Scientist: The surface in question is a face built largely of strands, with aromatic and positively charged side chains spread across it and a few loop residues at its rim. It belongs to the single-stranded DNA-binding protein of Mobiluncus mulieris, a member of a family that coats and protects exposed DNA. I have two sequences to start from.
The target: MSKASFDVGITGNLTADPKFSEVKNGCRCYFRIAANDSYRDENGEWQTVRTAFYPCVAWGWLAKEIRDNYHKGDPVVVTGKLEVYQYLSEAAAEEQQIIQIRAEAIGKRIGADVDKE
The starting binder, 94 residues: GATIIADATEEAGDLLVFHIMNNFDVDWDVEEGESPSGNESYSLEIIFPDASDKQLERIEEANADIMAAYKKSYREEYGDEEAANKMTISPRRH

Backbone model:
Amino acid sequence: MSKASFDVGITGNLTADPKFSEVKNGCRCYFRIAANDSYRDENGEWQTVRTAFYPCVAWGWLAKEIRDNYHKGDPVVVTGKLEVYQYLSEAAAEEQQIIQIRAEAIGKRIGADVDKE
Amino acid sequence: GATIIADATEEAGDLLVFHIMNNFDVDWDVEEGESPSGNESYSLEIIFPDASDKQLERIEEANADIMAAYKKSYREEYGDEEAANKMTISPRRH
């Protein structure tokens, strides 16, 4: 496997409630972001070209914050490291990729789900 | 239901989960796996309450393929054959 790593910021929506667990190395939370690529057509209507999915992991206090405050559908901004693993799959006899984000920060995107108490 | 127990590294466990998350439409969850005695690895339990046998076979094949590639890379990068040989993936049916 080879690995490349890039600083990224991603916006989108959580596809499901985050999955939190305590493990040997601390607290960890898995989640996934749906990011839509959209444009406005000639009639002024939004058309979605693609939805891209970004699996993410967070650790420590950030994992606890996500467990407690973030839910399916929530509009979010995530920053962190985009990690791209590439390997030769012996079963498929071709190169395969696994793409993930190691999250460093998360926030709710303004104007969608603010100020609910 | 079914379970896959990955006894390897944090990095390997994440790769298995990320592949499942993006390539299979199944309910899944994760918990800390039981640490085998004498193992210095990270243990992850991936739980599938409702996956069909066909889905589980495909997930298990994909996870085994990823684990094999990870272990090969681990040997090449760190030269630690003994640690790589201890890395396992173990399906369980309930």
How does the binder sit on that face?

Colleague: Its helix 1 crosses the middle. There the binder's F18 rests on the target's Y30, P55 and V57, D14 pairs with R102 and hydrogen-bonds to Y30, and E10 and E11 reach W59 and Y85. The binder's helix 2 covers the target's Y87, S89 and M1, while a strand and its flanking loops reach K19, V23 and R28. The structures and the direction of every binding change are computed predictions; no measurement has confirmed them.

Scientist: Take E10D with D29W. Does that mutant retain less affinity for the target than the best design so far, which is still the start?

Colleague: Yes, it is predicted to retain less, so the start stands. The binder's E10 packs on the target's W59 and hydrogen-bonds to it; D10 loses both and hydrogen-bonds to N25 instead. The shorter side chain probably falls short of W59. W29 finds no steady contact, and a new salt bridge from D14 to R28 doesn't make up the difference.

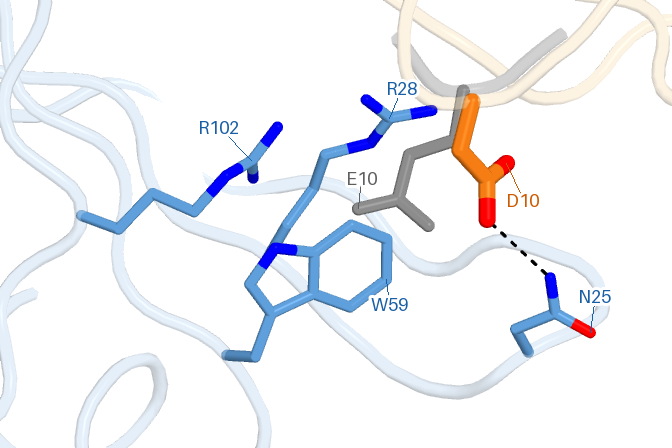
Close-up of E10D, with the old side chain in gray, the new one in orange and the target's N25, R28, W59 and R102 in blue. Only one of the repeated predictions is pictured each time, with dashes for its possible hydrogen bonds; the text counts only contacts that most of the models share.

Scientist: If L15V, W28F, E32D and D65E were made together, would you call the result a stronger or weaker binder?

Colleague: Weaker, by prediction, and the start is kept. Some contacts actually improve: D32 gains a salt bridge with the target's R28, and E65 keeps S89 while adding Y87 and the backbones of E90 and A91. But V15 loses M1, and F28 loses Y30. Less hydrophobic bulk at 15 and 28 may be the cost, though the four substitutions can't be separated.

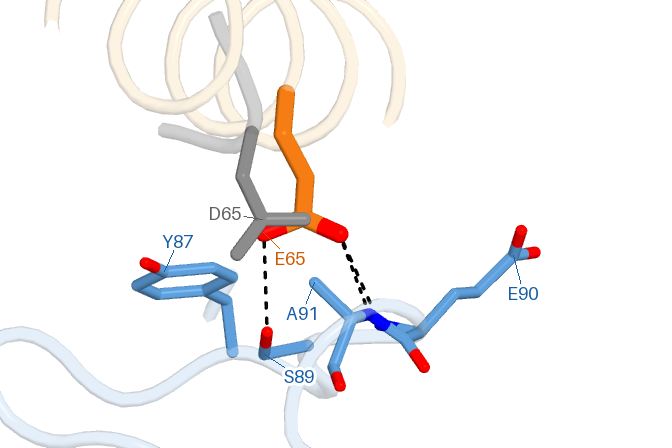
Close-up of D65E beside the target's Y87, S89, E90 and A91.

Scientist: Categorise E10Q plus F18T: affinity-enhancing, affinity-reducing or affinity-neutral?

Colleague: Affinity-enhancing, according to the prediction, so this mutant becomes the best design so far. Q10 stays packed on the target's W59 but drops the hydrogen bond. T18 gives up F18's contacts with Y30, C56 and V57, keeps P55 and Q100, and adds a hydrogen bond to Q100. A small polar side chain may suit Q100 better than a large greasy one, but the pair is only tested together.

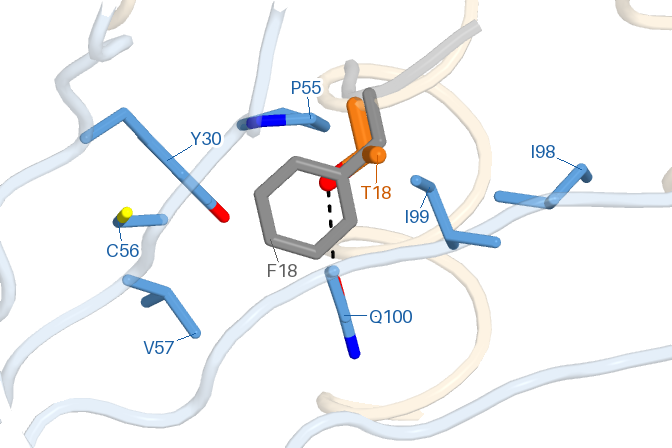
Close-up of F18T with the target's Y30, P55, C56, V57, I98, I99 and Q100.

Scientist: Onto that design go D14Y, L15F, E32V and S35N. Would you expect them to help the binder engage the target?

Colleague: No, they are predicted to hinder it badly, and they are not kept. The model can't settle on how this mutant docks, so its new contacts can't be read. What is at stake is clearer: D14 pairs with the target's R102 and hydrogen-bonds to Y30, L15 packs on M1, Y85 and I98, and E32 lies against E22 and V23. Losing the negative charge at 14 is one plausible cause among several.

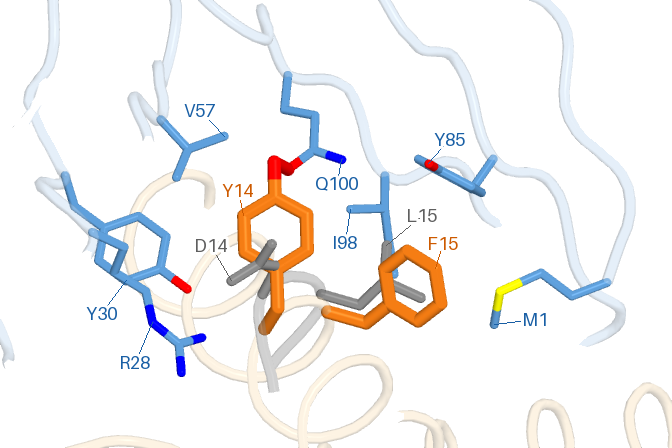
Close-up of D14Y and L15F near the target's M1, R28, Y30, V57, Y85, I98 and Q100.

Scientist: Next, E11D, N22G, E31N and Y70M. Does this mutant bind more tightly or more loosely than the best design so far?

Colleague: Neither; it is predicted to bind about as well, and the best design stays as it was. That is surprising, because D11 loses E11's salt bridge with the target's K3 and its contacts with Y85, and G22 loses the hydrogen bond to R32. M70 still packs on M1, and N31 gives up only a glancing touch. New hydrogen bonds from Q10 to N25 and D14 to Q100 may compensate, but the contacts don't settle it.

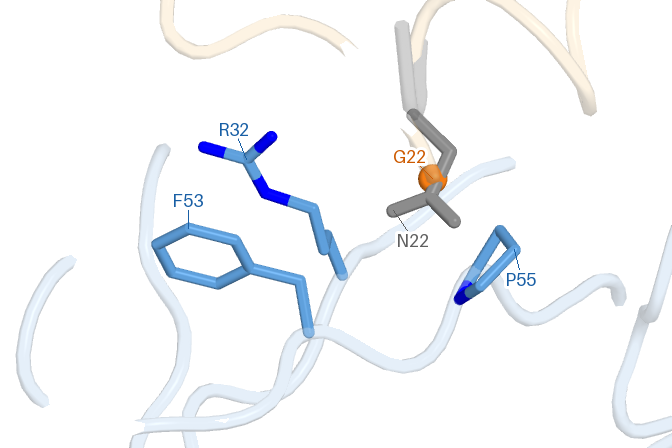
Close-up of N22G by the target's R32, F53 and P55.

Scientist: Quick one: do E11M and D14F make the binder bind better?

Colleague: No, binding is predicted to drop sharply, so both are left out. M11 only grazes the target's Y85 and has no salt bridge with K3. F14 packs on Y30, V57 and Q100, yet it loses the hydrogen bond to Y30 and the salt bridge with R102. Two negative charges vanish opposite positive ones, which probably hurts, though neither substitution is tested alone.

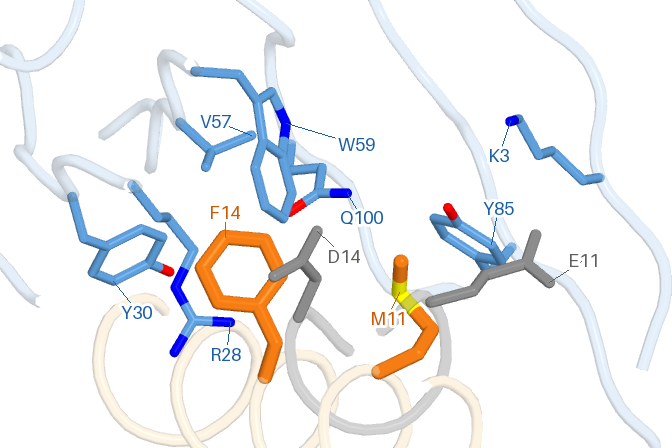
Close-up of D14F and E11M with the target's K3, R28, Y30, V57, W59, Y85 and Q100.

Scientist: And Q10L, T18H, D65K and Y70L: does that mutant retain less affinity than the best design so far?

Colleague: Yes, far less, by prediction, and the best design is unchanged. H18 touches more of the target than T18 does, including Y30, V57 and the backbone of C56, while L10 and L70 keep W59 and M1. The visible loss is at 65, where D65's hydrogen bonds to S89 and the backbone of E90 disappear. Reversing the charge there may be costly, but the blame can't be pinned on it.

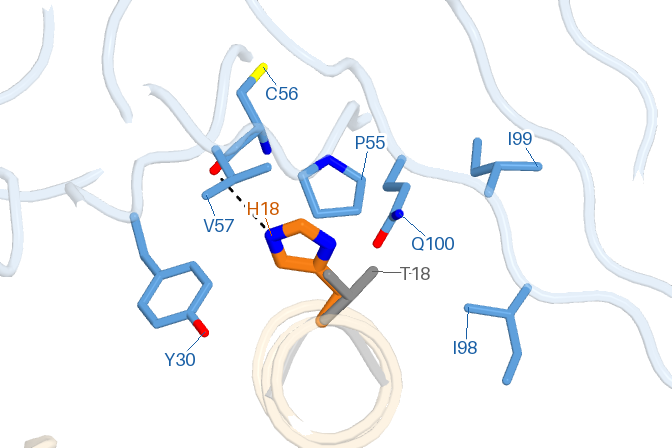
Close-up of T18H among the target's Y30, P55, C56, V57, I98, I99 and Q100.

Scientist: If V17M, T18S, E61I and A69I were made, is the result stronger or weaker?

Colleague: Much weaker, the prediction says, so they are dropped. Again the modelled docking is too uncertain to read new contacts. Beforehand, the binder's V17 packs on the target's Y30, T18 on P55 and Q100, and A69 on Y87, while E61 only brushes A91. Larger side chains at 17 and 69 may crowd those surfaces; the mixture doesn't show which change matters.

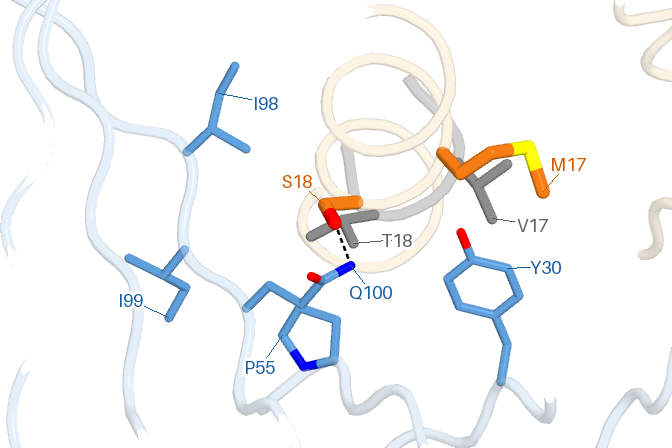
Close-up of T18S and V17M near the target's Y30, P55, I98, I99 and Q100.

Scientist: How would you categorise E61M with S73F?

Colleague: Affinity-neutral, as predicted, so the best design so far carries on without them. M61 loses little, since E61 barely meets the target. F73 gives up S73's hydrogen bond to the backbone of the target's M1 but packs on both M1 and K3. The added aromatic surface may offset the lost polar contact.

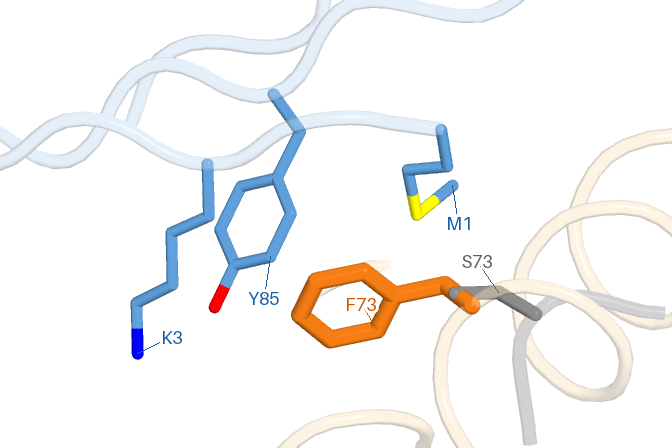
Close-up of S73F beside the target's M1, K3 and Y85.

Scientist: Would you expect E31R, E32Q, S41F and Y42P to help the binder engage the target?

Colleague: Yes, they are predicted to help, and this mutant is the new best design so far. The backbones of R31 and Q32 now hydrogen-bond to the target's S21, and Q32 still packs on E22 and V23. P42 packs on V23, with its backbone hydrogen-bonded to R28; F41 just touches K24. Elsewhere, Q10 packs on R28 and D14 reaches W59. Removing E32's negative charge beside the target's E22 may ease repulsion, although the four changes arrive together.

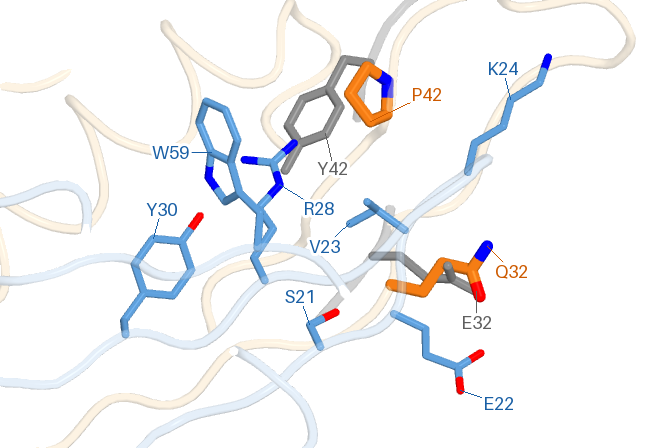
Close-up of E32Q and Y42P with the target's S21, E22, V23, K24, R28, Y30 and W59.

Scientist: Now V17L, R31K, P42Q and L44F on top of that. Tighter or looser than the best design so far?

Colleague: Much looser, by prediction, so the best design keeps its own residues. K31 loses the backbone hydrogen bond to the target's S21, and Q42 loses the one to R28 and merely skims V23 and K24. F44 no longer packs on Y30, though L17 still does. The weakened hold of the strand and nearby loop fits the drop, without singling out a culprit.

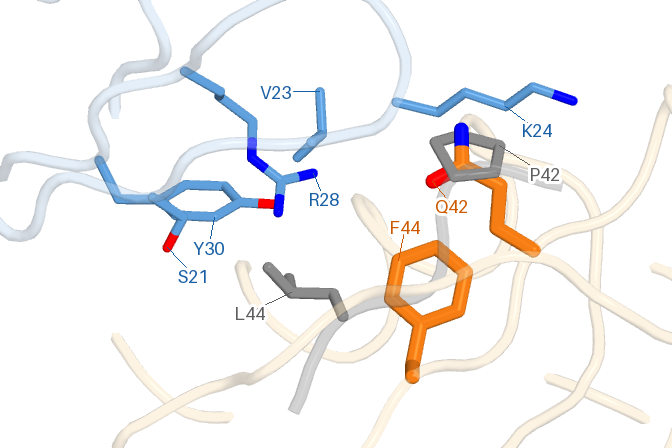
Close-up of P42Q and L44F around the target's S21, V23, K24, R28 and Y30.

Scientist: Do E11D and L15K make it bind better?

Colleague: No, it is predicted to bind worse, and neither is carried forward. D11 loses the target's K3 and Y85 and ends up near E83, which has the same charge. K15 keeps Y85 and I98 and gains a hydrogen bond to Q100, but leaves M1. Repulsion from E83 may contribute. Still, E11D also sits in an earlier mutant predicted neutral, so its own cost is uncertain.

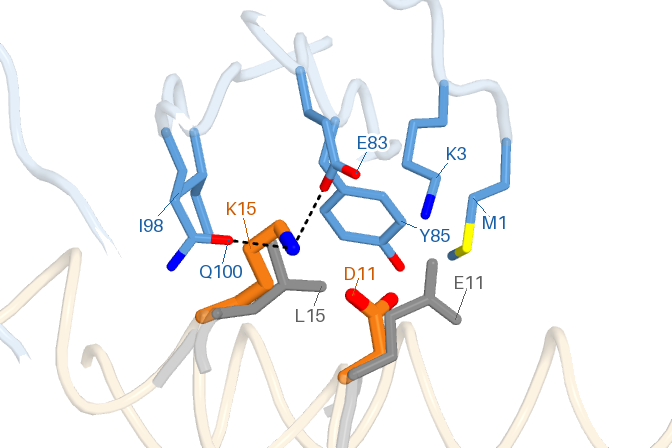
Close-up of L15K and E11D by the target's M1, K3, E83, Y85, I98 and Q100.

Scientist: Does the D14W and M21W mutant retain less affinity than the best design so far?

Colleague: Yes, far less, in the prediction; the best design remains in place. D14 pairs with the target's R28 and hydrogen-bonds to Y30 and W59. W14 keeps only packing on R28. W21 holds F31 and R32, trading P55 for Y30, while Q10 loses R28 and W59. An uncharged tryptophan can't replace the salt bridge, which is a likely part of the loss.

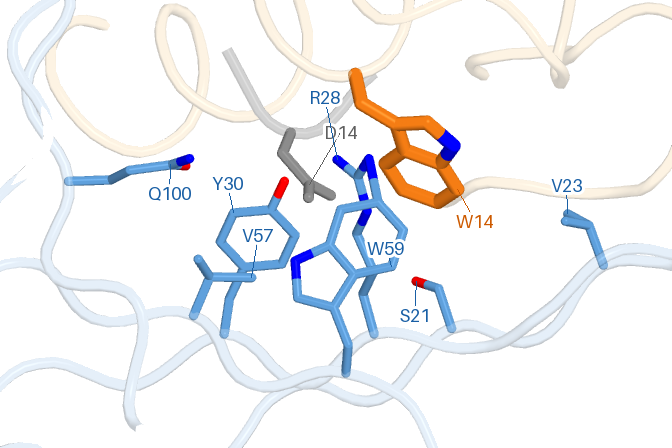
Close-up of D14W near the target's S21, V23, R28, Y30, V57, W59 and Q100.

Scientist: With E11L, W28E, R31K and P42D, would the binder be stronger or weaker?

Colleague: Much weaker, as computed, so all four are rejected. L11 loses the salt bridge with the target's K3 and only brushes Y85 and R102. E28 barely meets K19 despite its opposite charge. K31 loses S21, and D42 loses both V23 and R28. Leucine's lack of charge probably matters at 11, but so many contacts go at once that no single cause stands out.

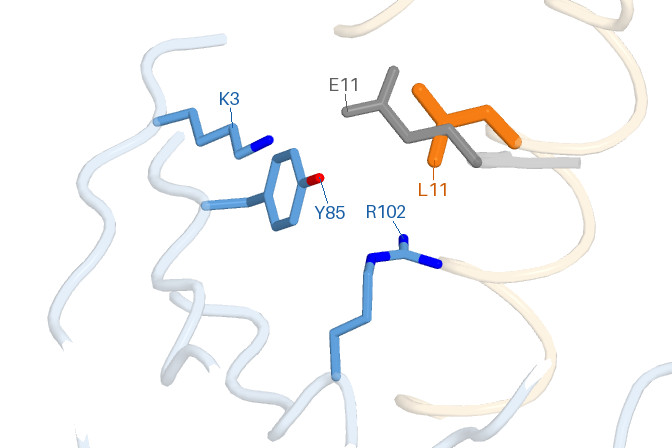
Close-up of E11L with the target's K3, Y85 and R102.

Scientist: Categorise E40A, P42A, S43T and A69T.

Colleague: Affinity-reducing, by prediction, and the best design is untouched. The contacts hardly say why. A42 keeps the target's V23 and its backbone hydrogen bond to R28, A40 and T43 keep their light touches, and T69 adds M1 to Y87. Q32 does lose V23, but that is thin evidence for a cause.

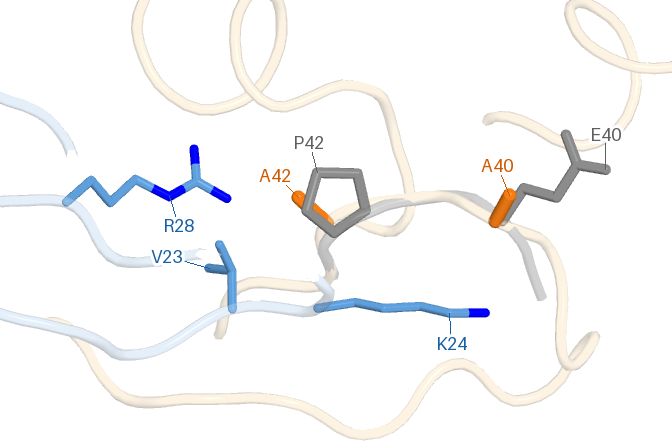
Close-up of P42A and E40A beside the target's V23, K24 and R28.

Scientist: Would L15Y, N22V, V30H and S43Y help the binder engage the target?

Colleague: No, they are predicted to hinder it strongly, so the best design goes on unchanged. H30 keeps all of V30's contacts and adds a hydrogen bond to the target's S21, and V22 still packs on P55. Y15, however, loses M1, and neighbouring E11 loses Y85. The bulk of tyrosine at 15 may disturb that area, though this remains a guess in a mixed mutant.

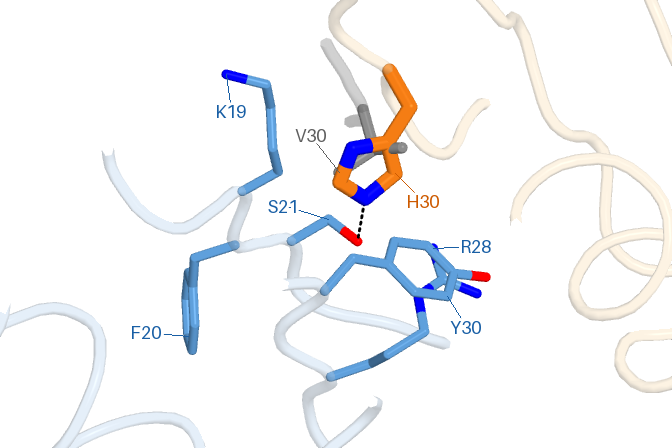
Close-up of V30H among the target's K19, F20, S21, R28 and Y30.

Scientist: And G13I with Q32F: tighter or looser?

Colleague: Neither; predicted binding is about the same, so the pair is not adopted. F32 keeps the backbone hydrogen bond to the target's S21 and the packing on E22 and V23. I13 only skims Y30. Q10 loses W59 but gains V23. At 32, an uncharged side chain seems able to be polar or aromatic.

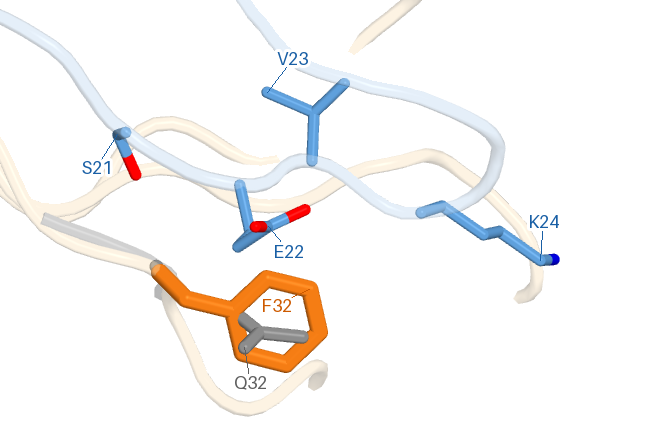
Close-up of Q32F with the target's S21, E22, V23 and K24.

Scientist: Which design ends up best overall?

Colleague: The one carrying E10Q, F18T, E31R, E32Q, S41F and Y42P, predicted to bind far better than the start.
The final binder: GATIIADATQEAGDLLVTHIMNNFDVDWDVRQGESPSGNEFPSLEIIFPDASDKQLERIEEANADIMAAYKKSYREEYGDEEAANKMTISPRRH

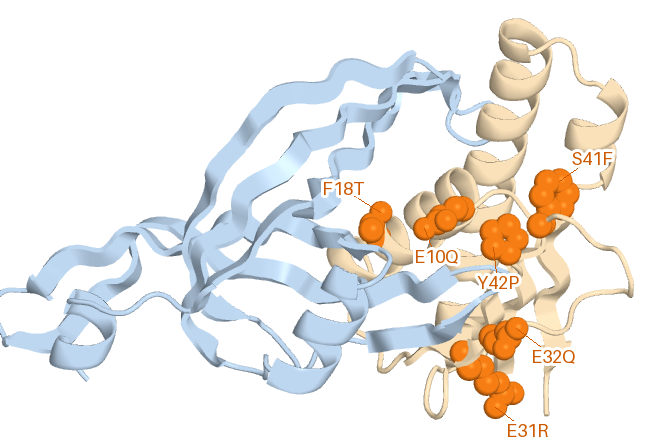
The whole final complex, with the target in pale blue, the binder in pale orange and the side chains that differ from the start as orange spheres.

Scientist: So what does this target want from a binder?

Colleague: The predictions favor an acid at binder position 14, facing the target's R28, Y30 and W59; mutants with Y, F or W there all fall far behind. At 11, a long acid suits K3 and Y85. M and L appear only in much weaker mutants, while D gives mixed results. Leucine at 15 fits M1, Y85 and I98, and every mutant replacing it with V, F, K or Y is predicted weaker.

At 18, small, polar T is favored beside P55 and Q100, though S appears in a poor mutant, so size and polarity alone don't guarantee success. Q at 10 can reach W59, where D doesn't. At 32, near E22, Q is favored and F tolerated. Along the edge, R31 and P42 accompany backbone hydrogen bonds to S21 and R28, and their replacements all sit in weaker mutants. On helix 2, D65 suits S89, and K is a risk there.

Avoid stripping the acids from helix 1, and don't count contacts as proof: several mutants gain them and still lose predicted affinity. Position 73 looks more forgiving. Since most substitutions are tested in groups, these are leanings rather than rules for single residues.